Client: The target is the tRNA-binding domain of the Pseudomonas aeruginosa phenylalanine-tRNA ligase beta subunit: AGAFSGVVVGEVLSTEQHPDADKLRVCQVSNGSETFQVVCGAPNVRAGLKIPFAMIGAELPDDFKIKKAKLRGVESFGMLCSAKELQISEENAGLLELPADAPVGQDVR

The starting antibody Fv is: VH: QVQLVQSGAEVKKPGASVKVSCKASGYTFTDYEINWMRQAPGQGLEWMGWIDQEFDMLTYADKFQGRVTFTLDTSISTAYMELSRLRSDDTAVYYCARGPEDDSEGGLAYWGQGTLVTVSS VL: DVVMTQSPLSLPVTLGQPASISCRSSQSLLDFYGEYRLHWYLQKPGQSPQLLIYLASERYSGVPDRFSGSGSGTDFTLKISRVEAEDVGVYYCMQSLKDPYTFGQGTKLEIK

Here is the predicted structure of the unmutated complex.
């Protein structure tokens, strides 16, 4: 398994259609103390979902560092991760869904 | 209009260091990352890394880790690349380039004019 | 590191004829937003690289419509429908999906 850092349990508080991209959702994601806007293209993103949230500055396996992105005019302050992106498994069809009782803000490792 | 103007050509001895500047104008300097590339004579392009002021983040390509340093002076909208312990195979034209405005518009559209660094004994 | 392989490396073309350059990556360049992080540059003699195509198929502003990009996954192509004298130079593909960003070896286009 690959090493990663800067990834916490996040909670998707809301999603809405990206105004200029049909495949993307604009999400509000909590890390337990703050709320961040995150653009996500995964088919399973929805309000209430607990997911691995890679914040700005997170380091994912294979030297992938998370930085601010801007997608068709909408800023994204982090990334919601699949199991494959964290090298937990080969599953990459959507976000890694964490248990409903996962403690928001806790380091996912 | 976006413009990146680099410092002039340098001739260095092996073992020395070189510091190349890249002065930006025509945009808000701190909103965009600066990428550094080099190109040895007659050869292809090689990415060296990037630096981003907004989140105090940078990345060096593994090949240059330990020898290269990127810095910024936001008061004069200037990025710097310093390469130490120079070798003859560091002879190249060094380029700075601004990161994209929007990731849906990807690619590096704005490049400096290049700085030739010649390392010879 | 993602390896970018171009072919051909040397491309002599008669003026007015089409040209095609291939770029293959050692892994998929699809990002999680559904875009391929593959870009094409032209470096004319004595100049800095200039962006032609971004995200595999999008023409950068001011680039003539005789240039087009296509491809998906690991296989990408730059096409020039009718080569003009000003198209002479070295063409590079670059991926920006994974650090380090990497370039193909270059394809030198010349008029024969």
């Amino acid at each position: 398994a690959g090493a990663f850092s800067g990834v916490v349990v996040g909670e998707v508080l809301s999603t809405e259609q990206h105004p200029d991209a049909d495949k993307l959702r604009v999400c509000q994601v909590s890390n337990g103390s703050e709320t961040f806007q995150v653009v996500c293209g995964a088919p399973n993103v929805r309000a209430g979902l607990k997911i691995p949230f890679a914040m700005i500055g997170a380091e994912l396996p294979d030297d992938f560092k998370i930085k601010k992105a801007k997608l068709r005019g909408v800023e994204s302050f982090g990334m919601l991760c699949s199991a494959k992106e964290l090298q937990i498994s080969e599953e990459n069809a959507g976000l890694l869904e964490l248990p409903a009782d996962a403690p928001v803000g806790q380091d996912v490792r | 209009q976006v413009q990146l103007v680099q410092s002039g050509a340098e001739v260095k001895k092996p073992g020395a260091s070189v510091k190349v500047s890249c002065k930006a104008s025509g945009y808000t300097f701190t909103d965009y990352e600066i990428n550094w590339m080099r190109q040895a004579p007659g050869q292809g392009l090689e990415w060296m890394g990037w630096i981003d002021q907004e989140f105090d983040m940078l990345t060096y390509a593994d090949k240059f880790q330990g020898r290269v340093t990127f810095t910024l002076d936001t008061s004069i909208s200037t990025a710097y690349m310093e390469l130490s312990r120079l070798r003859s195979d560091d002879t190249a034209v060094y380029y700075c380039a601004r990161g994209p405005e929007d990731d849906s518009e990807g690619g590096l559209a704005y490049w400096g004019q290049g700085t030739l660094v010649t390392v010879s004994s | 590191d993602v390896v970018m392989t171009q072919s051909p490396l040397s491309l002599p073309v008669t003026l007015g004829q089409p040209a095609s350059i291939s770029c293959r990556s050692s892994q998929s360049l699809l990002d999680f937003y559904g875009e391929y992080r593959l870009h094409w540059y032209l470096q004319k003699p004595g100049q800095s690289p200039q962006l032609l195509i971004y995200l595999a198929s999008e023409r950068y502003s001011g680039v003539p419509d005789r240039f087009s990009g296509s491809g998906s996954g690991t296989d990408f192509t730059l096409k020039i429908s009718r080569v003009e004298a000003e198209d002479v130079g070295v063409y590079y593909c670059m991926q920006s999906l994974k650090d380090p960003y990497t370039f193909g070896q270059g394809t030198k286009l010349e008029i024969k």

Consultant: Every structure and binding outcome discussed here is computed, not measured.

Client: Numbering each chain sequentially, the first design swaps heavy chain (HC) phenylalanine 55 to tryptophan and aspartate 103 to glutamate. What happens?

Consultant: HC Phe55 rests against target Ile56, Lys68 and Phe77, while HC Asp103 touches Ala69 and hydrogen-bonds to the Lys70 backbone. The pair is predicted to destabilize the complex. No reliable pose emerges; either larger side chain might fit poorly.

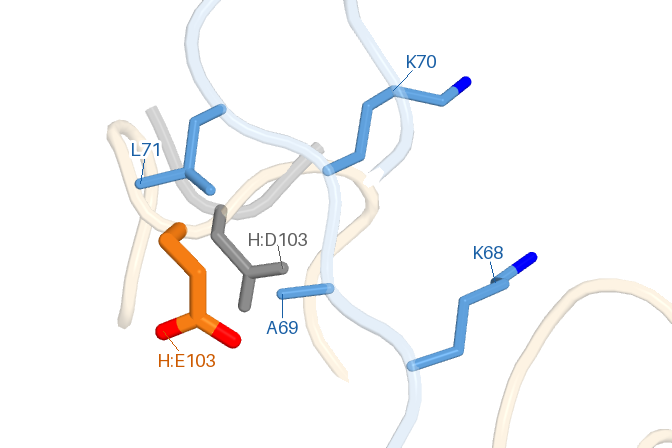
HC aspartate 103 to glutamate near target Ala69 and Lys70, with the old side chain gray, the new orange and the target blue. Dashes in these pictures mark polar contacts in a single prediction; the text counts only contacts that most of the models share.

Client: What about HC methionine 57 to glutamate with glutamate 101 to tryptophan?

Consultant: HC Met57 lies against target Lys65 and Lys67; HC Glu101 grazes Lys70. Predicted binding is weaker. Without a dependable structure, neither swap can be singled out.

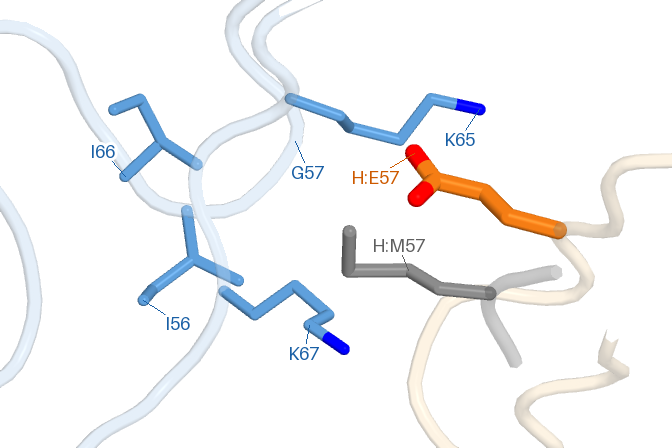
HC methionine 57 to glutamate near target Lys65 and Lys67.

Client: And HC aspartate 102 to proline with serine 104 to tyrosine, in CDR-H3?

Consultant: HC Asp102 contacts target Lys70 through Arg72 and hydrogen-bonds to the Arg72 and Gly73 backbone; HC Ser104 also bonds to Arg72. Predicted binding is about unchanged. HC Tyr104 covers target Ala69 through Leu71 and HC Glu101 pairs with Lys70, perhaps offsetting lost backbone bonds.

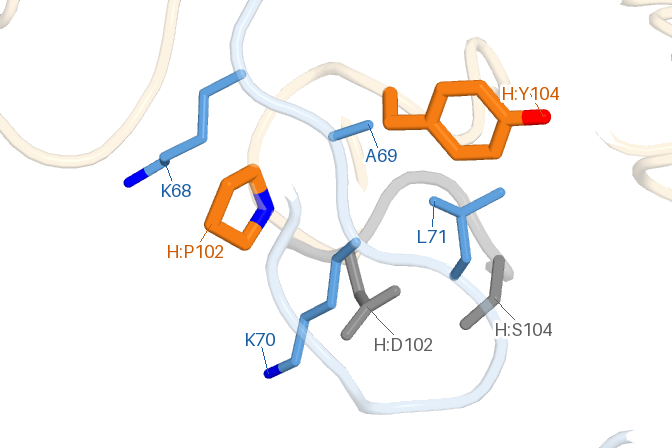
HC aspartate 102 to proline and serine 104 to tyrosine near target Lys68 through Leu71, with the old binder overlaid on the new pose.

Client: HC serine 104 to leucine, alone?

Consultant: The serine touches target Arg72 and bonds to its backbone. Replacing it is predicted to be harmless, without gain. Leucine meets target Leu71 and Arg72, so nonpolar contact may compensate for the missing hydroxyl.

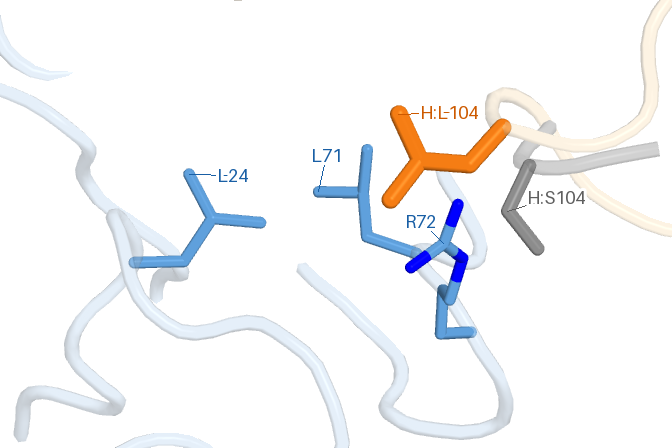
HC serine 104 to leucine near target Leu71 and Arg72.

Client: How about HC aspartate 102 to glutamate with light chain (LC) glutamate 58 to aspartate?

Consultant: HC Asp102 holds the target's Lys70 to Gly73 stretch; LC Glu58, in CDR-L2, has no stable contact. Together the swaps are predicted to stabilize the complex, making this the best design so far. LC Asp58 forms a salt bridge with target Arg72, while HC Glu102 touches Lys70 but approaches the similarly charged Glu75. The bridge may outweigh lost backbone bonds, though neither swap is isolated.

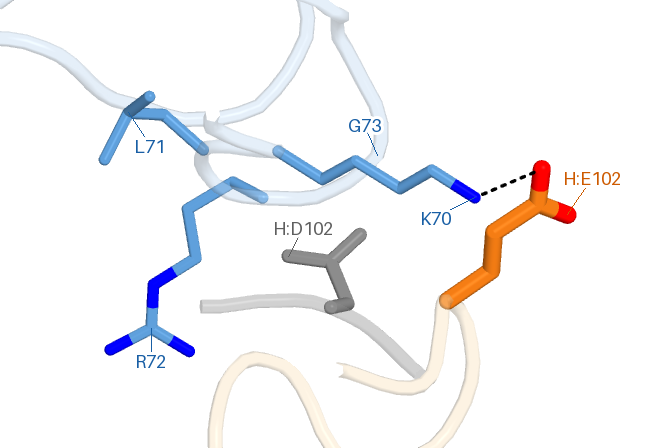
HC aspartate 102 to glutamate near target Lys70 through Gly73.

Client: Carrying both forward, what does HC serine 104 to leucine do now?

Consultant: Here the serine has no lasting target contact. The swap is predicted to be harmful and leaves no trustworthy pose. Its earlier tolerance suggests that the effect depends on the surrounding loop.

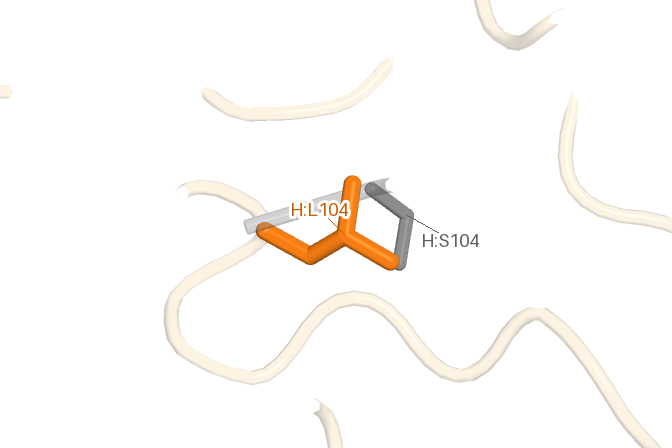
HC serine 104 to leucine, with the old binder overlaid on the new pose.

Client: And HC leucine 58 to isoleucine, in CDR-H2?

Consultant: The leucine's backbone hydrogen-bonds to target Lys65. Predicted binding is probably weaker. Isoleucine only brushes that lysine; branching near the backbone may disturb the bond.

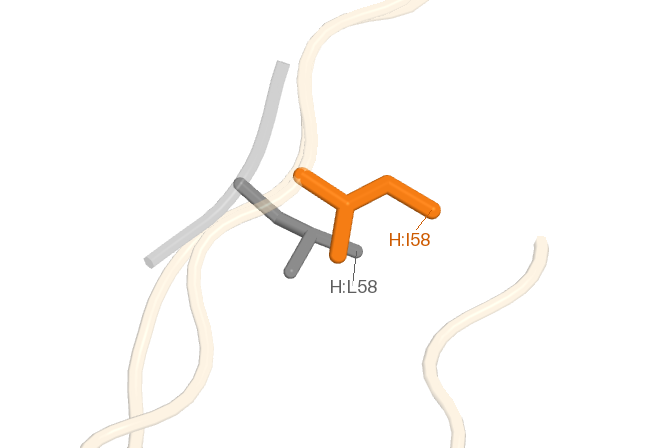
HC leucine 58 to isoleucine, with no target residue close enough to draw.

Client: What of HC glutamate 54 to aspartate with glutamate 102 to glycine?

Consultant: HC Glu54 forms a salt bridge with target Lys68, and HC Glu102 leans on Lys70. This design is predicted to destabilize the complex severely. Its pose is uncertain, but a shorter acid might miss the lysine, and glycine might loosen the loop.

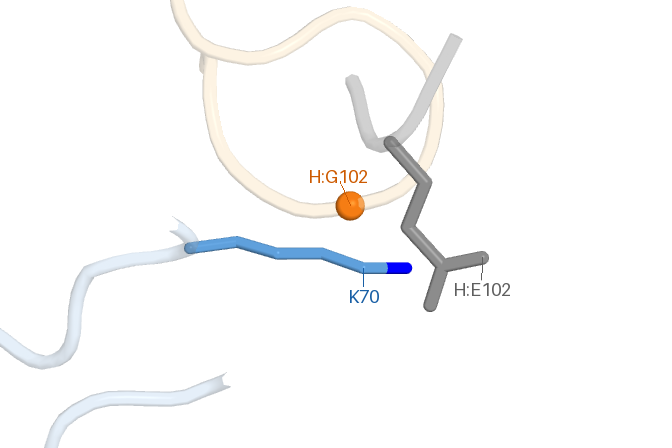
HC glutamate 102 to glycine near target Lys70.

Client: HC threonine 59 to tryptophan?

Consultant: The threonine skims target Lys65. Predicted binding stays about level. Tryptophan merely grazes target Asp63, so its bulk seems to find little use.

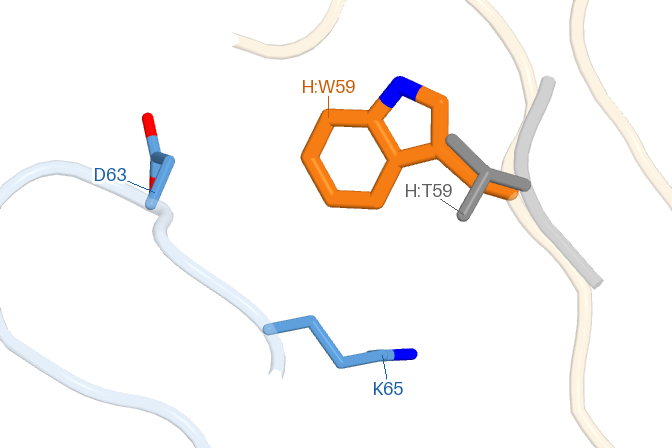
HC threonine 59 to tryptophan near target Asp63 and Lys65.

Client: What about HC glutamate 105 to aspartate?

Consultant: This CDR-H3 glutamate touches target Arg72 and bonds to the Arg72 and Gly73 backbone. Shortening it is predicted to be helpful, giving the best design so far. Aspartate only brushes target Lys67, so the contacts do not explain the gain.

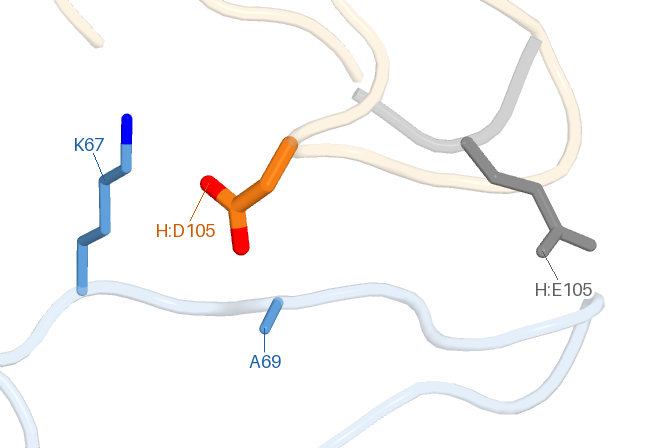
HC glutamate 105 to aspartate near target Lys67 and Ala69, with the old binder overlaid on the new pose.

Client: Keeping that, what does HC glycine 99 to alanine do?

Consultant: The glycine, at the start of CDR-H3, has no persistent target contact. Predicted binding is stronger, and this becomes the best design so far. Alanine makes no steady contact either; it may restrict the loop to a useful shape.

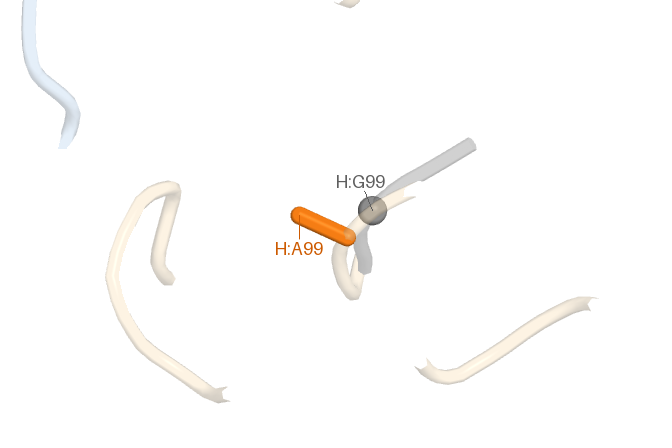
HC glycine 99 to alanine, with no target residue close enough to draw.

Client: On that background, HC aspartate 103 to asparagine with serine 104 to tyrosine?

Consultant: HC Asp103 now bonds to the target's Arg72 backbone, while HC Ser104 touches Ala69 and bonds to the Lys70 backbone. The pair is predicted to be harmless, but no better. HC Asn103 keeps its bond and HC Tyr104 retains the backbone pairing, which may explain the tolerance.

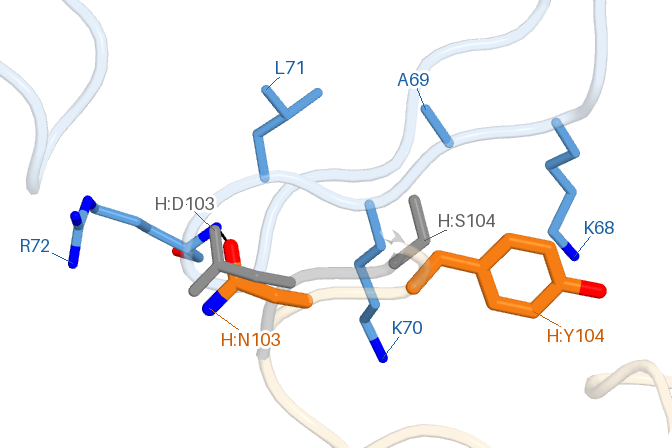
HC aspartate 103 to asparagine and serine 104 to tyrosine near target Lys68 through Arg72.

Client: And HC aspartate 105 to tryptophan with LC tyrosine 33 to isoleucine?

Consultant: HC Asp105 lightly touches target Lys67, Ala69 and Lys70; LC Tyr33, in CDR-L1, sits against Leu24, Val39 and Leu71. Predicted binding is far weaker, with no credible pose. Removing the ring from that hydrophobic patch, crowding CDR-H3, or both could be responsible.

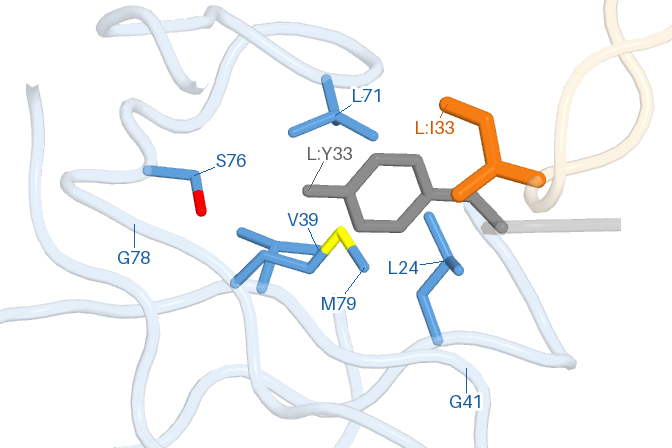
LC tyrosine 33 to isoleucine near target Leu24, Val39 and Leu71.

Client: What about the reverse swap, HC aspartate 105 to glutamate?

Consultant: The aspartate has only those glancing contacts. Reversal is predicted to be very harmful. Glutamate reaches target Ala69 and the Lys70 backbone, but HC Glu101 loses its Lys70 bond, and HC Glu33 and HC Met57 lose packing against Lys67. The extra length may displace its neighbors, consistent with the earlier preference for aspartate.

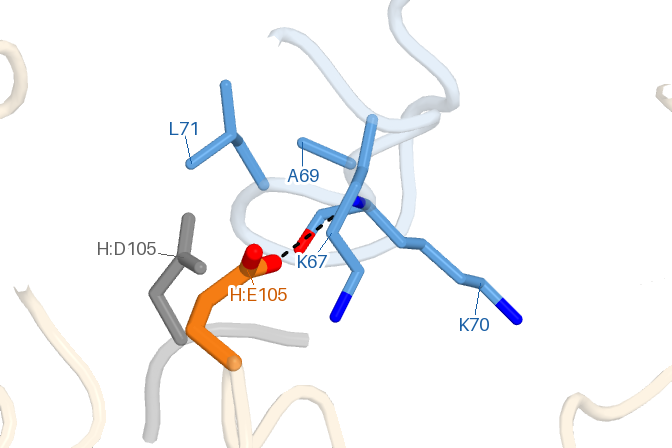
HC aspartate 105 to glutamate near target Lys67, Ala69 and Lys70.

Client: HC aspartate 103 to methionine?

Consultant: The aspartate bonds to the target's Arg72 backbone. Predicted binding hardly moves. Methionine lies along target Leu71 and Arg72, apparently trading a hydrogen bond for comparable packing.

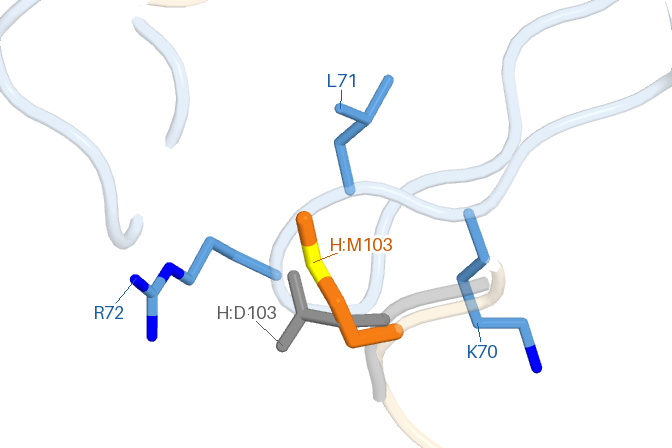
HC aspartate 103 to methionine near target Leu71 and Arg72.

Client: How does HC glycine 107 to arginine fare?

Consultant: This glycine has no regular target contact. The swap is predicted to destabilize the complex greatly. Arginine finds no target partner, and HC Glu102 loses its backbone bonds to target Arg72 and Gly73. A bulky cation may reshape CDR-H3 beside this positively charged surface.

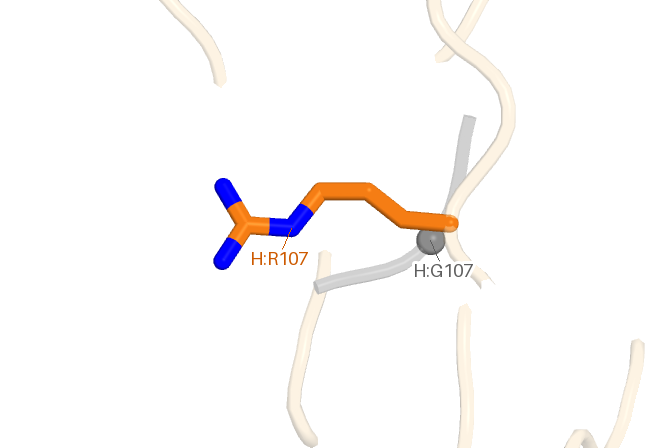
HC glycine 107 to arginine, with no target residue close enough to draw.

Client: And LC glutamate 35 to tryptophan?

Consultant: The glutamate forms a salt bridge with target Arg72. The predicted effect is neutral. Tryptophan covers target Leu24, Leu71 and Arg72, while HC Asp103 picks up a bridge to that arginine, possibly compensating.

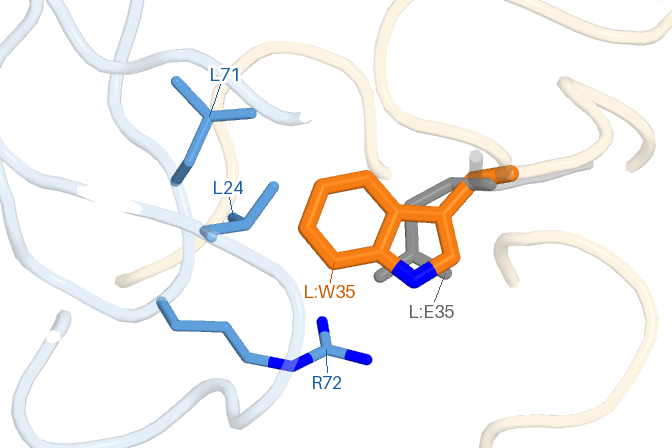
LC glutamate 35 to tryptophan near target Leu24, Leu71 and Arg72.

Client: What about HC serine 104 to tryptophan?

Consultant: The serine contacts target Ala69 and bonds to the Lys70 backbone. Predicted binding is much the same. Tryptophan keeps the backbone pairing and reaches target Lys68 and Glu75, but HC Leu58 loses its Lys65 bond, so the changes may cancel.

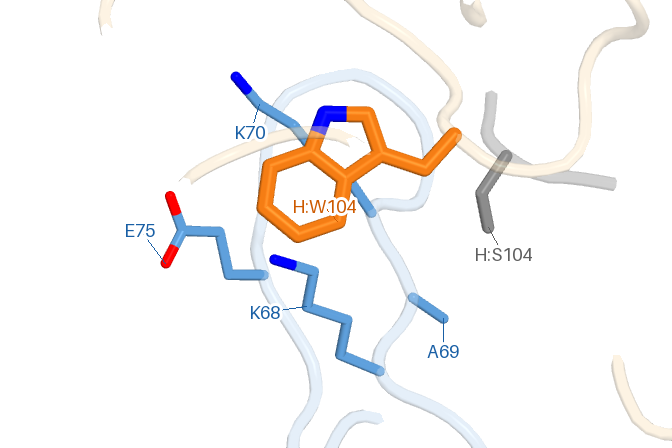
HC serine 104 to tryptophan near target Lys68, Lys70 and Glu75.

Client: Which design is best overall?

Consultant: The one combining HC aspartate 102 to glutamate, glutamate 105 to aspartate and glycine 99 to alanine with LC glutamate 58 to aspartate. Its predicted binding is far stronger than at the start, with moderate confidence in the interface: VH: QVQLVQSGAEVKKPGASVKVSCKASGYTFTDYEINWMRQAPGQGLEWMGWIDQEFDMLTYADKFQGRVTFTLDTSISTAYMELSRLRSDDTAVYYCARAPEEDSDGGLAYWGQGTLVTVSS VL: DVVMTQSPLSLPVTLGQPASISCRSSQSLLDFYGEYRLHWYLQKPGQSPQLLIYLASDRYSGVPDRFSGSGSGTDFTLKISRVEAEDVGVYYCMQSLKDPYTFGQGTKLEIK

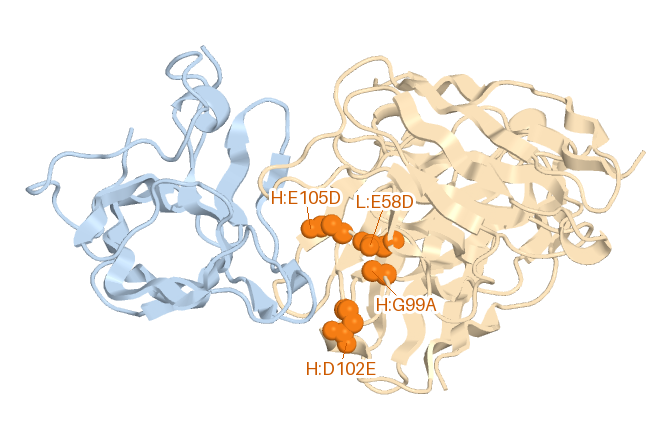
The final complex, with the target pale blue, the binder pale orange and the changed side chains as orange spheres.

Client: So what does this target want from a binder?

Consultant: The predictions favor acids facing its basic residues: HC Glu33 at target Lys67, HC Glu54 at Lys68, and LC Asp58 and the replaceable LC Glu35 at Arg72. Aromatic rings cover its hydrophobic patches: HC Phe55 on target Ile56 and Phe77, LC Phe32 on Phe64 and Met79, and LC Tyr33 on Leu24, Val39 and Leu71. HC Trp50 and HC Met57 lie against target Lys67. Most of these roles are inferred from modelled contacts rather than isolated swaps.

HC residues 101 to 104 hold target Lys70 through Gly73 largely by backbone hydrogen bonds, which may be why HC 103 and, depending on context, HC 104 accept other side chains without gain. Around them, the predictions favor small residues that make little contact: HC Ala99, HC Asp105 and HC Gly107. They argue against lengthening HC 105, placing arginine at HC 107 and, less firmly, isoleucine at HC 58.